# Tuning a nanobody against a leucine-rich repeat

A tryptophan on a short helix was the landmark of this binding site, with leucines nearby and a glutamate-bearing strand alongside. The target was an R13L1/DRL21-like LRR repeat region domain-containing protein from Stephania, possibly a single domain of it, and the binder was a nanobody. All structures and binding effects described here were computed, and however reasonable they look, none was measured.

Target sequence: MLKSLEIEHFTNLTELPEWIGNLASLEELEIWRCENLTHLPSKEHMQRLIFLKQLCIEDCPRLEERCRRDGPEWPKISHIHI

Starting nanobody: QVQLVESGGGLAKPGGSLRLSCVATGTISRIVTVGWYRQAPGKDRELVAEIIVREVIKYADSVKGRFTISRDDAKNAVYLQMSDLKSEDTAVYYCNIESSEKYRLSDDNPTYWGQGTRVTVSS

Computed backbone of the complex, before any changes:
């Protein structure tokens, strides 16, 4: 069962696929250098990742802005790191 | 130096079965994604089935319940079991493999394509 996944350097990707929520054992997700990425999987799919304890978003300026506590993606990840 | 060798195509009647095989030769790092695509005459290449990060299996709606993708890591092989074949399944089928040094999905990962194996379904 996969525990760690990196998603790196997708220049044209705007949305992460919903199937990420099917990785039920995932503990760490790193998203790096995805310049045009704006959307995480839906809240429903993110909630399936019950073991996810680390979500790192680096060099993804659009997604980082949308994942601030007042941003539209925050409800999808507010349960992680709490 | 990595080459994919596809086999198992051919002529089938409607309702029949074929098993496609794809074997990677050469030195290849970790296989993170495997897939089968097809291209019918005059149409764009389309995804048929794939296994992503060894765990997530996806099928095109048109083949769900009839086709099964599998992999054999010891042989660096990918298979497509096709059952209940229909005339609309006629196409050249291509194997695709993405590799990486770790479980990483990236535009930069090496990807490899086979030369294709023809499947013809006709009465």
């Amino acid at each position: 069962m996969l525990k760690s996944l990196e998603i790196e350097h997708f220049t044209n990707l705007t949305e992460l696929p919903e199937w990420i929520g099917n990785l039920a054992s995932l503990e760490e997700l790193e998203i790096w250098r995805c310049e045009n990425l704006t959307h995480l999987p839906s809240k429903e799919h993110m909630q399936r990742l019950i073991f996810l304890k680390q979500l790192c978003i680096e060099d993804c300026p659009r997604l980082e802005e949308r994942c601030r506590r007042d941003g539209p993606e925050w409800p999808k990840i507010s349960h992680i790191h709490i | 130096q990595v080459q994919l060798v596809e086999s198992g195509g051919g002529l089938a009647k409607p309702g029949g079965s074929l098993r496609l095989s794809c074997v990677a030769t050469g030195t290849i790092s970790r296989i993170v994604t495997v897939g089968w695509y097809r291209q019918a005459p005059g149409k764009d290449r389309e995804l048929v089935a794939e296994i992503i990060v060894r765990e997530v299996i996806k099928y095109a709606d048109s083949v769900k319940g009839r086709f099964t993708i599998s992999r054999d890591d010891a042989k660096n092989a990918v298979y497509l079991q096709m059952s209940d074949l229909k005339s609309e399944d006629t196409a050249v089928y291509y194997c695709n493999i993405e590799s990486s040094e770790k479980y990483r999905l990236s535009d930069d990962n090496p990807t490899y394509w086979g030369q294709g194996t023809r499947v013809t379904v006709s009465s």

Residues are numbered sequentially along each chain, with no antibody numbering scheme. In the starting model, the nanobody's CDR2 loop rested on the target's Trp19, Leu2 and Leu23. Its CDR3 loop ran along the target from Leu5 to Thr11, pairing backbone with backbone and meeting the glutamates with basic side chains. Each step mutated the current lead, the best design up to that point, and was compared with it.

## 1. T33I + L105F

With T33I + L105F, computed binding went down sharply. Thr33 in CDR1 had made no steady contact. Leu105 in CDR3 had packed against the target's Leu5, Phe10 and Trp19, while its backbone hydrogen-bonded to that of Glu6 and Glu8. The variant had no reliable pose, so its contacts could not be read. Disturbing such a well-connected leucine was a plausible cause, but the two mutations were not separated. The starting design remained the lead.

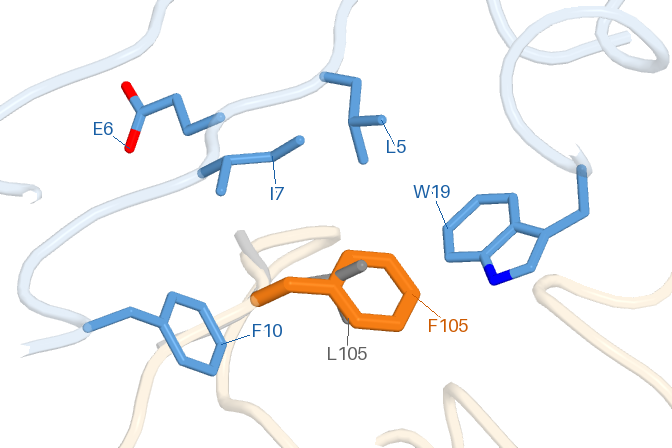
L105F beside target Leu5, Glu6, Ile7, Phe10 and Trp19, with the old side chain gray, the new one orange and the target's residues blue. These views use one predicted model apiece and draw its polar contacts as dashes; the text goes by what most predictions agree on, which may be fewer bonds.

## 2. K58I

K58I ranked better. Lys58 in CDR2 had only grazed the target's Trp19, whereas isoleucine packed against it. The broad indole ring of tryptophan is a good partner for a branched hydrocarbon, which probably covered it more effectively than a flexible chain with a charged tip. This variant became the current lead.

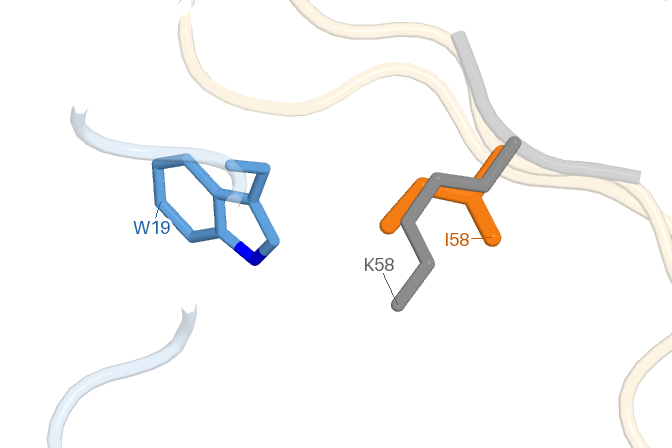
K58I next to the target's Trp19.

## 3. S29F + V34M

S29F + V34M left computed binding about the same. Neither CDR1 position touched the target steadily, before or after, so the larger hydrophobic side chains had no partner there. In CDR3, Asp107 gained a hydrogen bond to the target's His9, while Asp108 lost its contacts with that histidine and Ser106 stopped packing on Glu8. These shifts brought no net benefit, and neither mutation was kept.

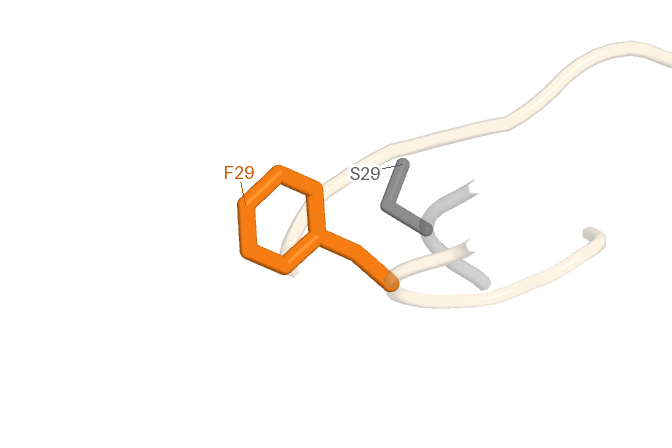
S29F, with no target residue close enough to be drawn.

## 4. L105D

The calculation strongly disfavored L105D. The nanobody's Leu105 had sat among the target's Leu5, Phe10 and Trp19, and with aspartate no dependable pose emerged. A carboxylate is costly to strip of water, and these nonpolar neighbors could offer little in return. Because this mutation came alone, it showed that position 105 by itself could decide whether the modelled complex held together. Leucine stayed.

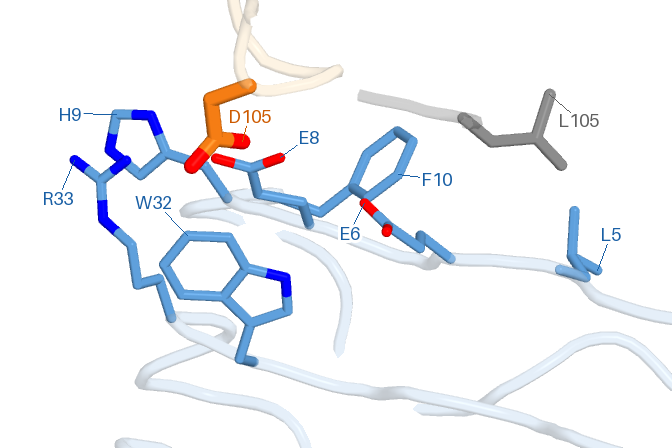
L105D, laid onto the earlier design's pose, with target Leu5, Glu6, Glu8, His9, Phe10, Trp32 and Arg33.

## 5. I58L + D107E

The predicted effect of I58L + D107E was positive. Leu58 packed on the target's Trp19, as isoleucine had. In CDR3, Asp107 had touched the target's Phe10 and hydrogen-bonded to the backbone of Thr11. Glu107 kept those contacts and added packing on His9 and Thr11, a further hydrogen bond to Thr11, and a backbone-to-backbone bond with His9.

Glutamate's extra methylene may have let the residue lie along this target loop while still reaching its polar groups. The contacts pointed toward position 107, although neither mutation was tested alone. Both entered the current lead.

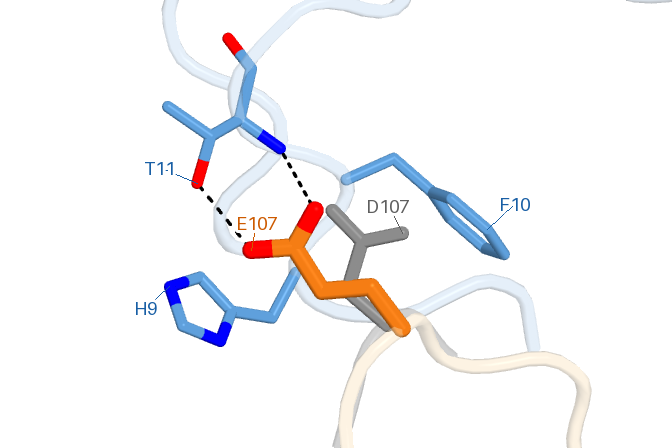
D107E against the target's His9, Phe10 and Thr11.

## 6. Y103L + S106A

The pair Y103L + S106A ranked worse. In CDR3, Leu103 still packed on the target's Leu2 but lacked the backbone bond that Tyr103 had made with Glu6. Ala106 still touched Glu8 but, having no hydroxyl, lost serine's hydrogen bond to its backbone. Farther along, the nanobody's Glu107 stopped packing on His9 and Thr11, and Asp108 lost its bond to His9. The loop seemed to have loosened, through either mutation or both, and the lead was unchanged.

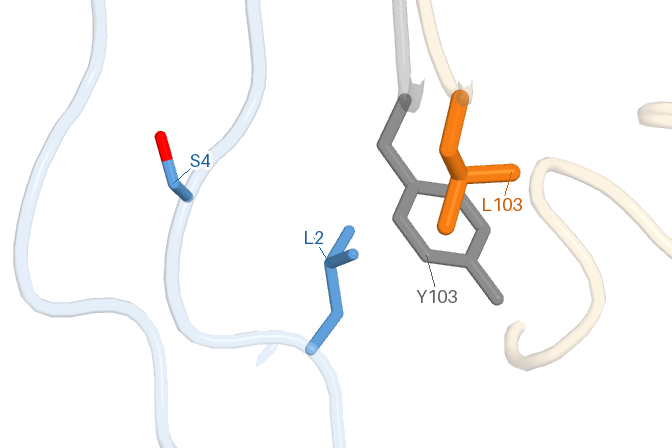
Y103L near the target's Leu2 and Ser4.

## 7. S106T + E107M

For S106T + E107M, the predicted effect was strongly negative. Ser106 and Glu107 had together fastened CDR3 to the target from Glu8 to Thr11, and the variant could not be placed with confidence. Threonine keeps a hydroxyl but adds a methyl close to the backbone, while methionine cannot reproduce a carboxylate's hydrogen bonding. Either might have upset this polar stretch. The pair was discarded.

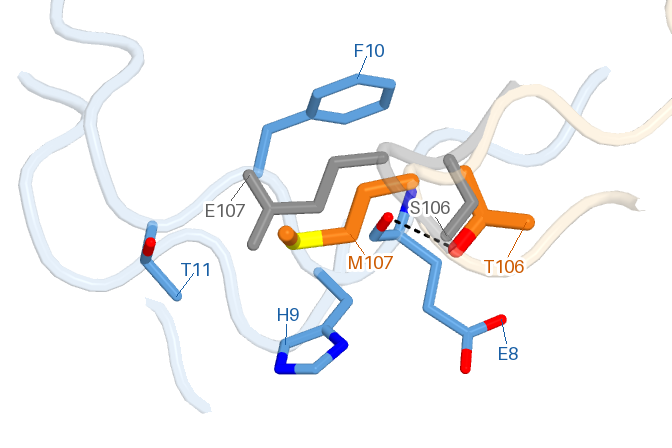
E107M + S106T beside the target's Glu8, His9, Phe10 and Thr11.

## 8. V56I + K102G

V56I + K102G was favored by the calculation. Val56 in CDR2 had packed on the target's Trp19 and Leu23, and isoleucine, one carbon larger, also reached Asn22. In CDR3, Lys102 had formed a salt bridge with the target's Glu6, whereas glycine made no lasting contact.

The design therefore improved despite giving up a charge pair. Exposed salt bridges often contribute little, since water competes for both partners. Fuller packing at 56 or greater backbone freedom at 102 could have supplied the gain, and both mutations were carried into the current lead.

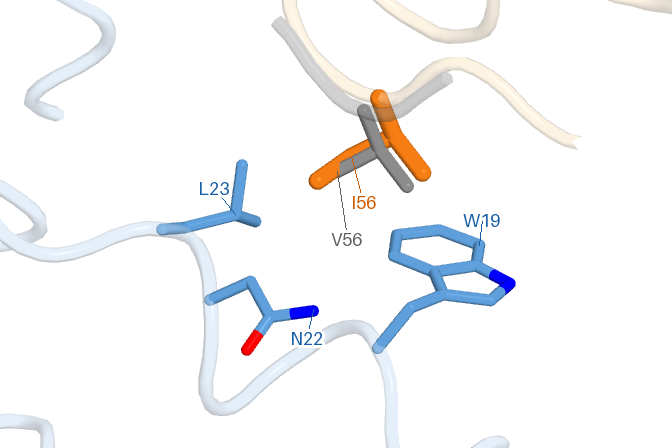
V56I against the target's Trp19, Asn22 and Leu23.

## 9. V53L

V53L ranked about level with the current lead. Val53 in CDR2 had touched the target's Leu2, and leucine extended that packing to Leu5 and Trp19. Meanwhile, the nanobody's Leu58 lost contact with Trp19. Packing may simply have been redistributed around the ring, so a better-connected residue did not make a better design. Valine was retained.

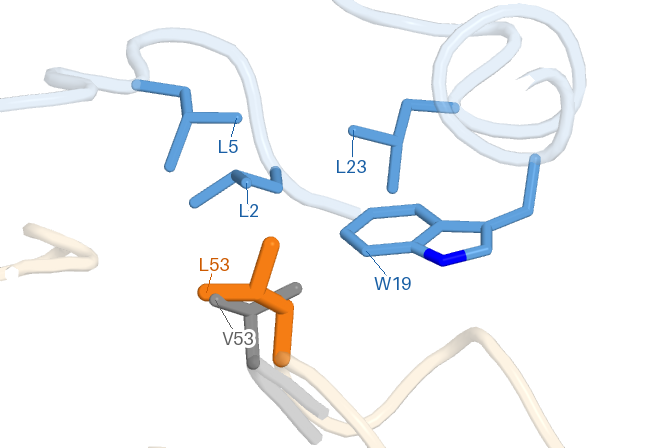
V53L among the target's Leu2, Leu5, Trp19 and Leu23.

## 10. Y103E

The calculation was essentially indifferent to Y103E. Like tyrosine, Glu103 packed on the target's Leu2 and paired its backbone with that of Glu6. Exchanging an aromatic ring for an acid is a large chemical change, so this CDR3 position probably contributed mainly through its backbone and the base of its side chain. The lead kept tyrosine.

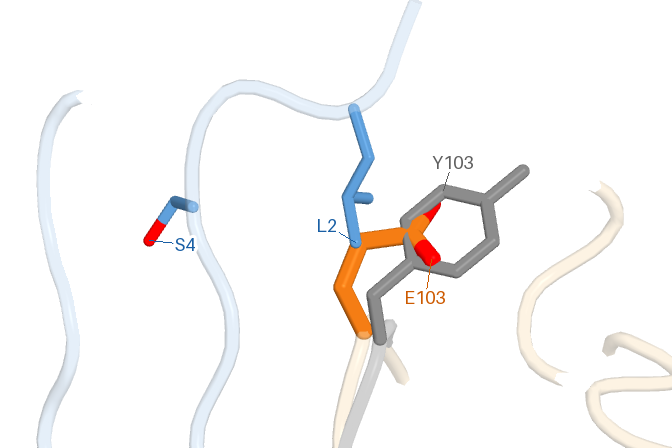
Y103E near the target's Leu2 and Ser4.

## 11. L105Q

L105Q ranked far worse. The nanobody's Leu105, with its packing on the target's Leu5, Phe10 and Trp19, gave way to a residue of similar size, yet no trustworthy pose resulted. Glutamine is uncharged, so charge was unlikely to be the whole problem with aspartate in step 4. The patch appeared to resist polar side chains more generally, and the mutation was dropped.

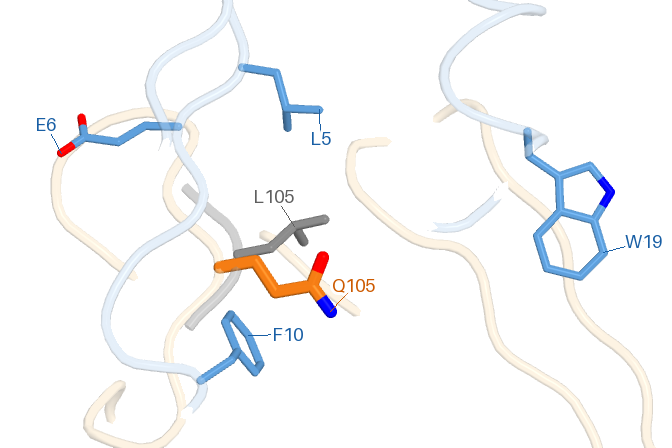
L105Q with the target's Leu5, Glu6, Phe10 and Trp19.

## 12. Y103S + L105W

Computed binding went down with Y103S + L105W. Ser103 preserved tyrosine's contacts with the target's Leu2 and Glu6. Trp105 kept the backbone bonds to Glu6 and Glu8 and the packing on Phe10 and Trp19, but left Leu5 and reached Ile7, Leu13 and Pro17. Elsewhere, the nanobody's Leu58 came off Trp19, and Glu107 lost its backbone bond to His9.

A large aromatic could thus be accommodated at 105, perhaps at the price of displacing other parts of the binder. Serine's share of the loss was unknown, and neither mutation was adopted.

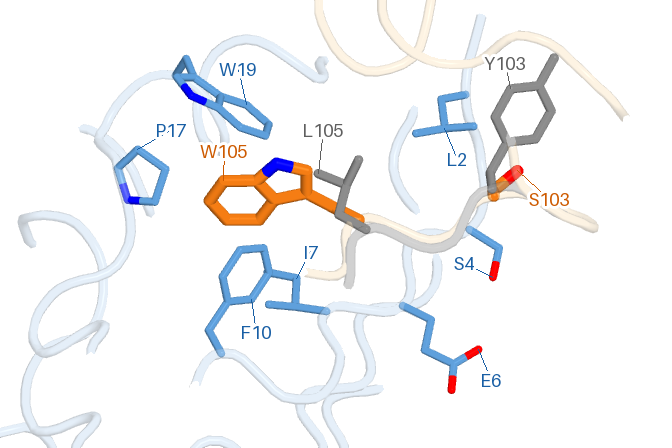
L105W + Y103S with the target's Leu2, Ser4, Glu6, Ile7, Phe10, Pro17 and Trp19.

## 13. S106R

S106R was disfavored by the calculation. Arginine formed a salt bridge with the target's Glu8 and still packed on it, but serine's hydrogen bond to the Glu8 backbone disappeared. So did the backbone bond from the nanobody's Glu107 to His9, the bond from Asp108 to His9, and the packing of Leu58 on Trp19. The new charge pair apparently could not replace a short hydrogen bond that helped position the loop. Serine stayed in the lead.

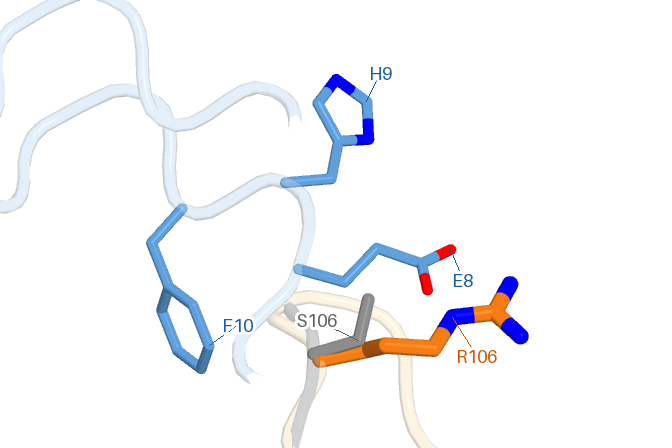
S106R beside the target's Glu8, His9 and Phe10.

## 14. I52M + R104G

I52M + R104G had a large negative predicted effect. Met52 in CDR2 packed on the target's Trp19 as isoleucine had, while Val53 gained contact with that ring and Leu58 lost it. In CDR3, Arg104 had lain across the target's Glu6 and Glu8, forming a salt bridge with the latter, but glycine merely brushed Leu5 and Glu6. On either side, Tyr103 lost its backbone bond to Glu6 and Leu105 its packing on Leu5.

Removing the arginine, and making the paired strand more flexible, was the likelier cause, though methionine could not be excluded. The current lead stood.

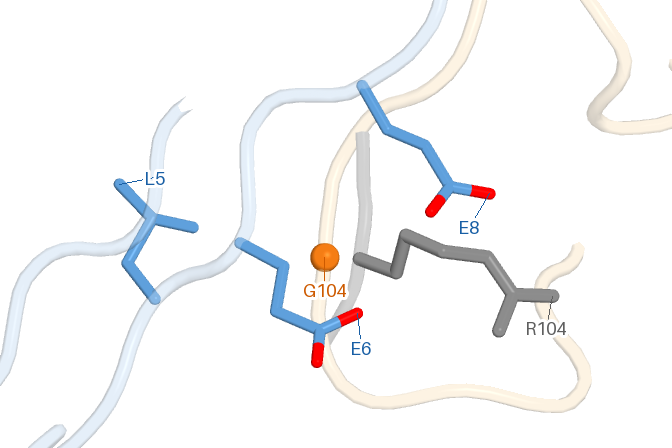
R104G next to the target's Leu5, Glu6 and Glu8.

## 15. I56F

With I56F, computed binding fell steeply. Ile56 had fitted against the target's Trp19, Asn22 and Leu23, but phenylalanine touched only Trp19. The nanobody's Leu58 also lost Trp19, and a new hydrogen bond from its Glu55 to the backbone of the target's Met1 did not compensate. A rigid, flat ring probably fitted this spot less well than the compact branches of valine or isoleucine. Ile56 was kept.

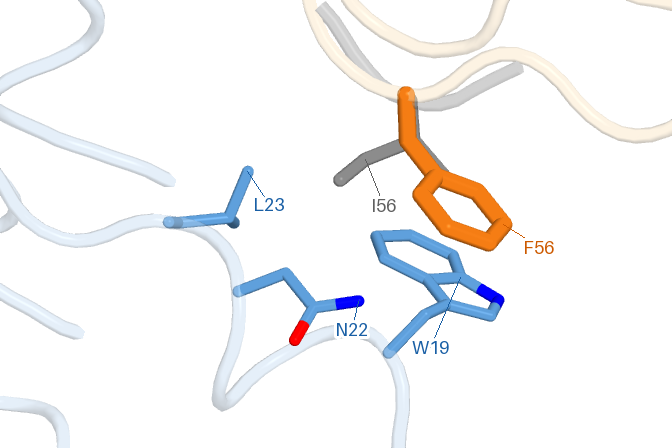
I56F with the target's Trp19, Asn22 and Leu23.

## 16. S106K

S106K ranked much worse. Lysine packed on the target's Glu8 but made neither serine's hydrogen bond to its backbone nor a salt bridge. The nanobody's Glu107 lost its packing and backbone bond with His9, and Leu58 left Trp19, although Arg104 gained a salt bridge to Glu6. As with arginine, a long basic chain seemed to unsettle the neighboring part of CDR3. The mutation was not retained.

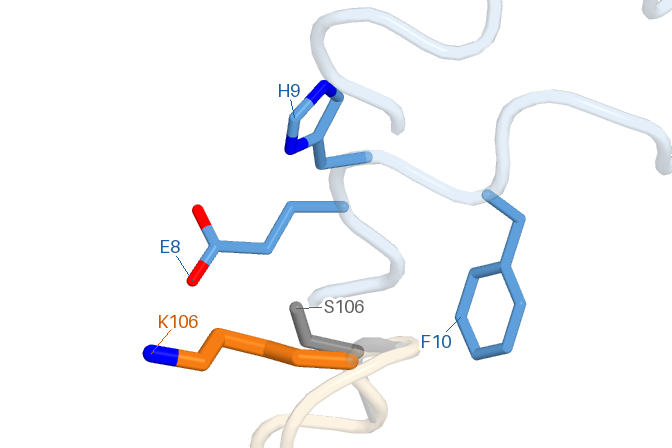
S106K beside the target's Glu8, His9 and Phe10.

## The final design

The best design overall came from step 8 and carried V56I + K58L + K102G + D107E relative to the start. It ranked far better than the starting nanobody, and its interface was predicted with confidence.

Final nanobody: QVQLVESGGGLAKPGGSLRLSCVATGTISRIVTVGWYRQAPGKDRELVAEIIVREIILYADSVKGRFTISRDDAKNAVYLQMSDLKSEDTAVYYCNIESSEGYRLSEDNPTYWGQGTRVTVSS

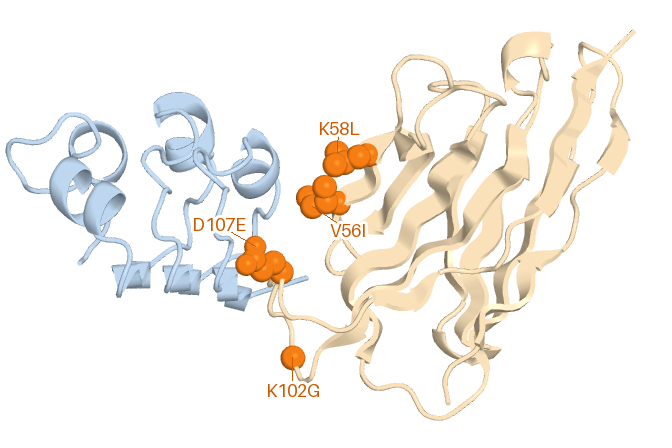
The whole final complex, with the target pale blue, the nanobody pale orange and the side chains that differ from the start as orange spheres.

## What the target wanted from a binder

Around the target's Trp19, the predictions favored medium-sized aliphatic side chains at binder positions 52, 56, 58 and 105. Isoleucine suited 56, and either isoleucine or leucine served at 58. Leucine at 105, which joined this patch to the paired strand, was never bettered. Val53 and Glu55 completed the contact around the target's Leu2.

From the target's Glu6 to Thr11, the predictions favored intact backbone pairing, supported by the binder's Arg104 at the glutamates, a small hydroxyl-bearing Ser106 at the Glu8 backbone, and Glu107 and Asp108 near His9. Position 103 tolerated glutamate, the salt bridge from 102 was dispensable, and enlarging residues 29 and 34 gained nothing.

The clearest things to avoid were polar residues at 105, phenylalanine at 56 and long basic chains at 106. Aromatics at 105 and glycine at 104 were also suspect, though tested only alongside other mutations. Added contacts or charge pairs were not enough to raise computed binding when existing packing and hydrogen bonds were lost in exchange.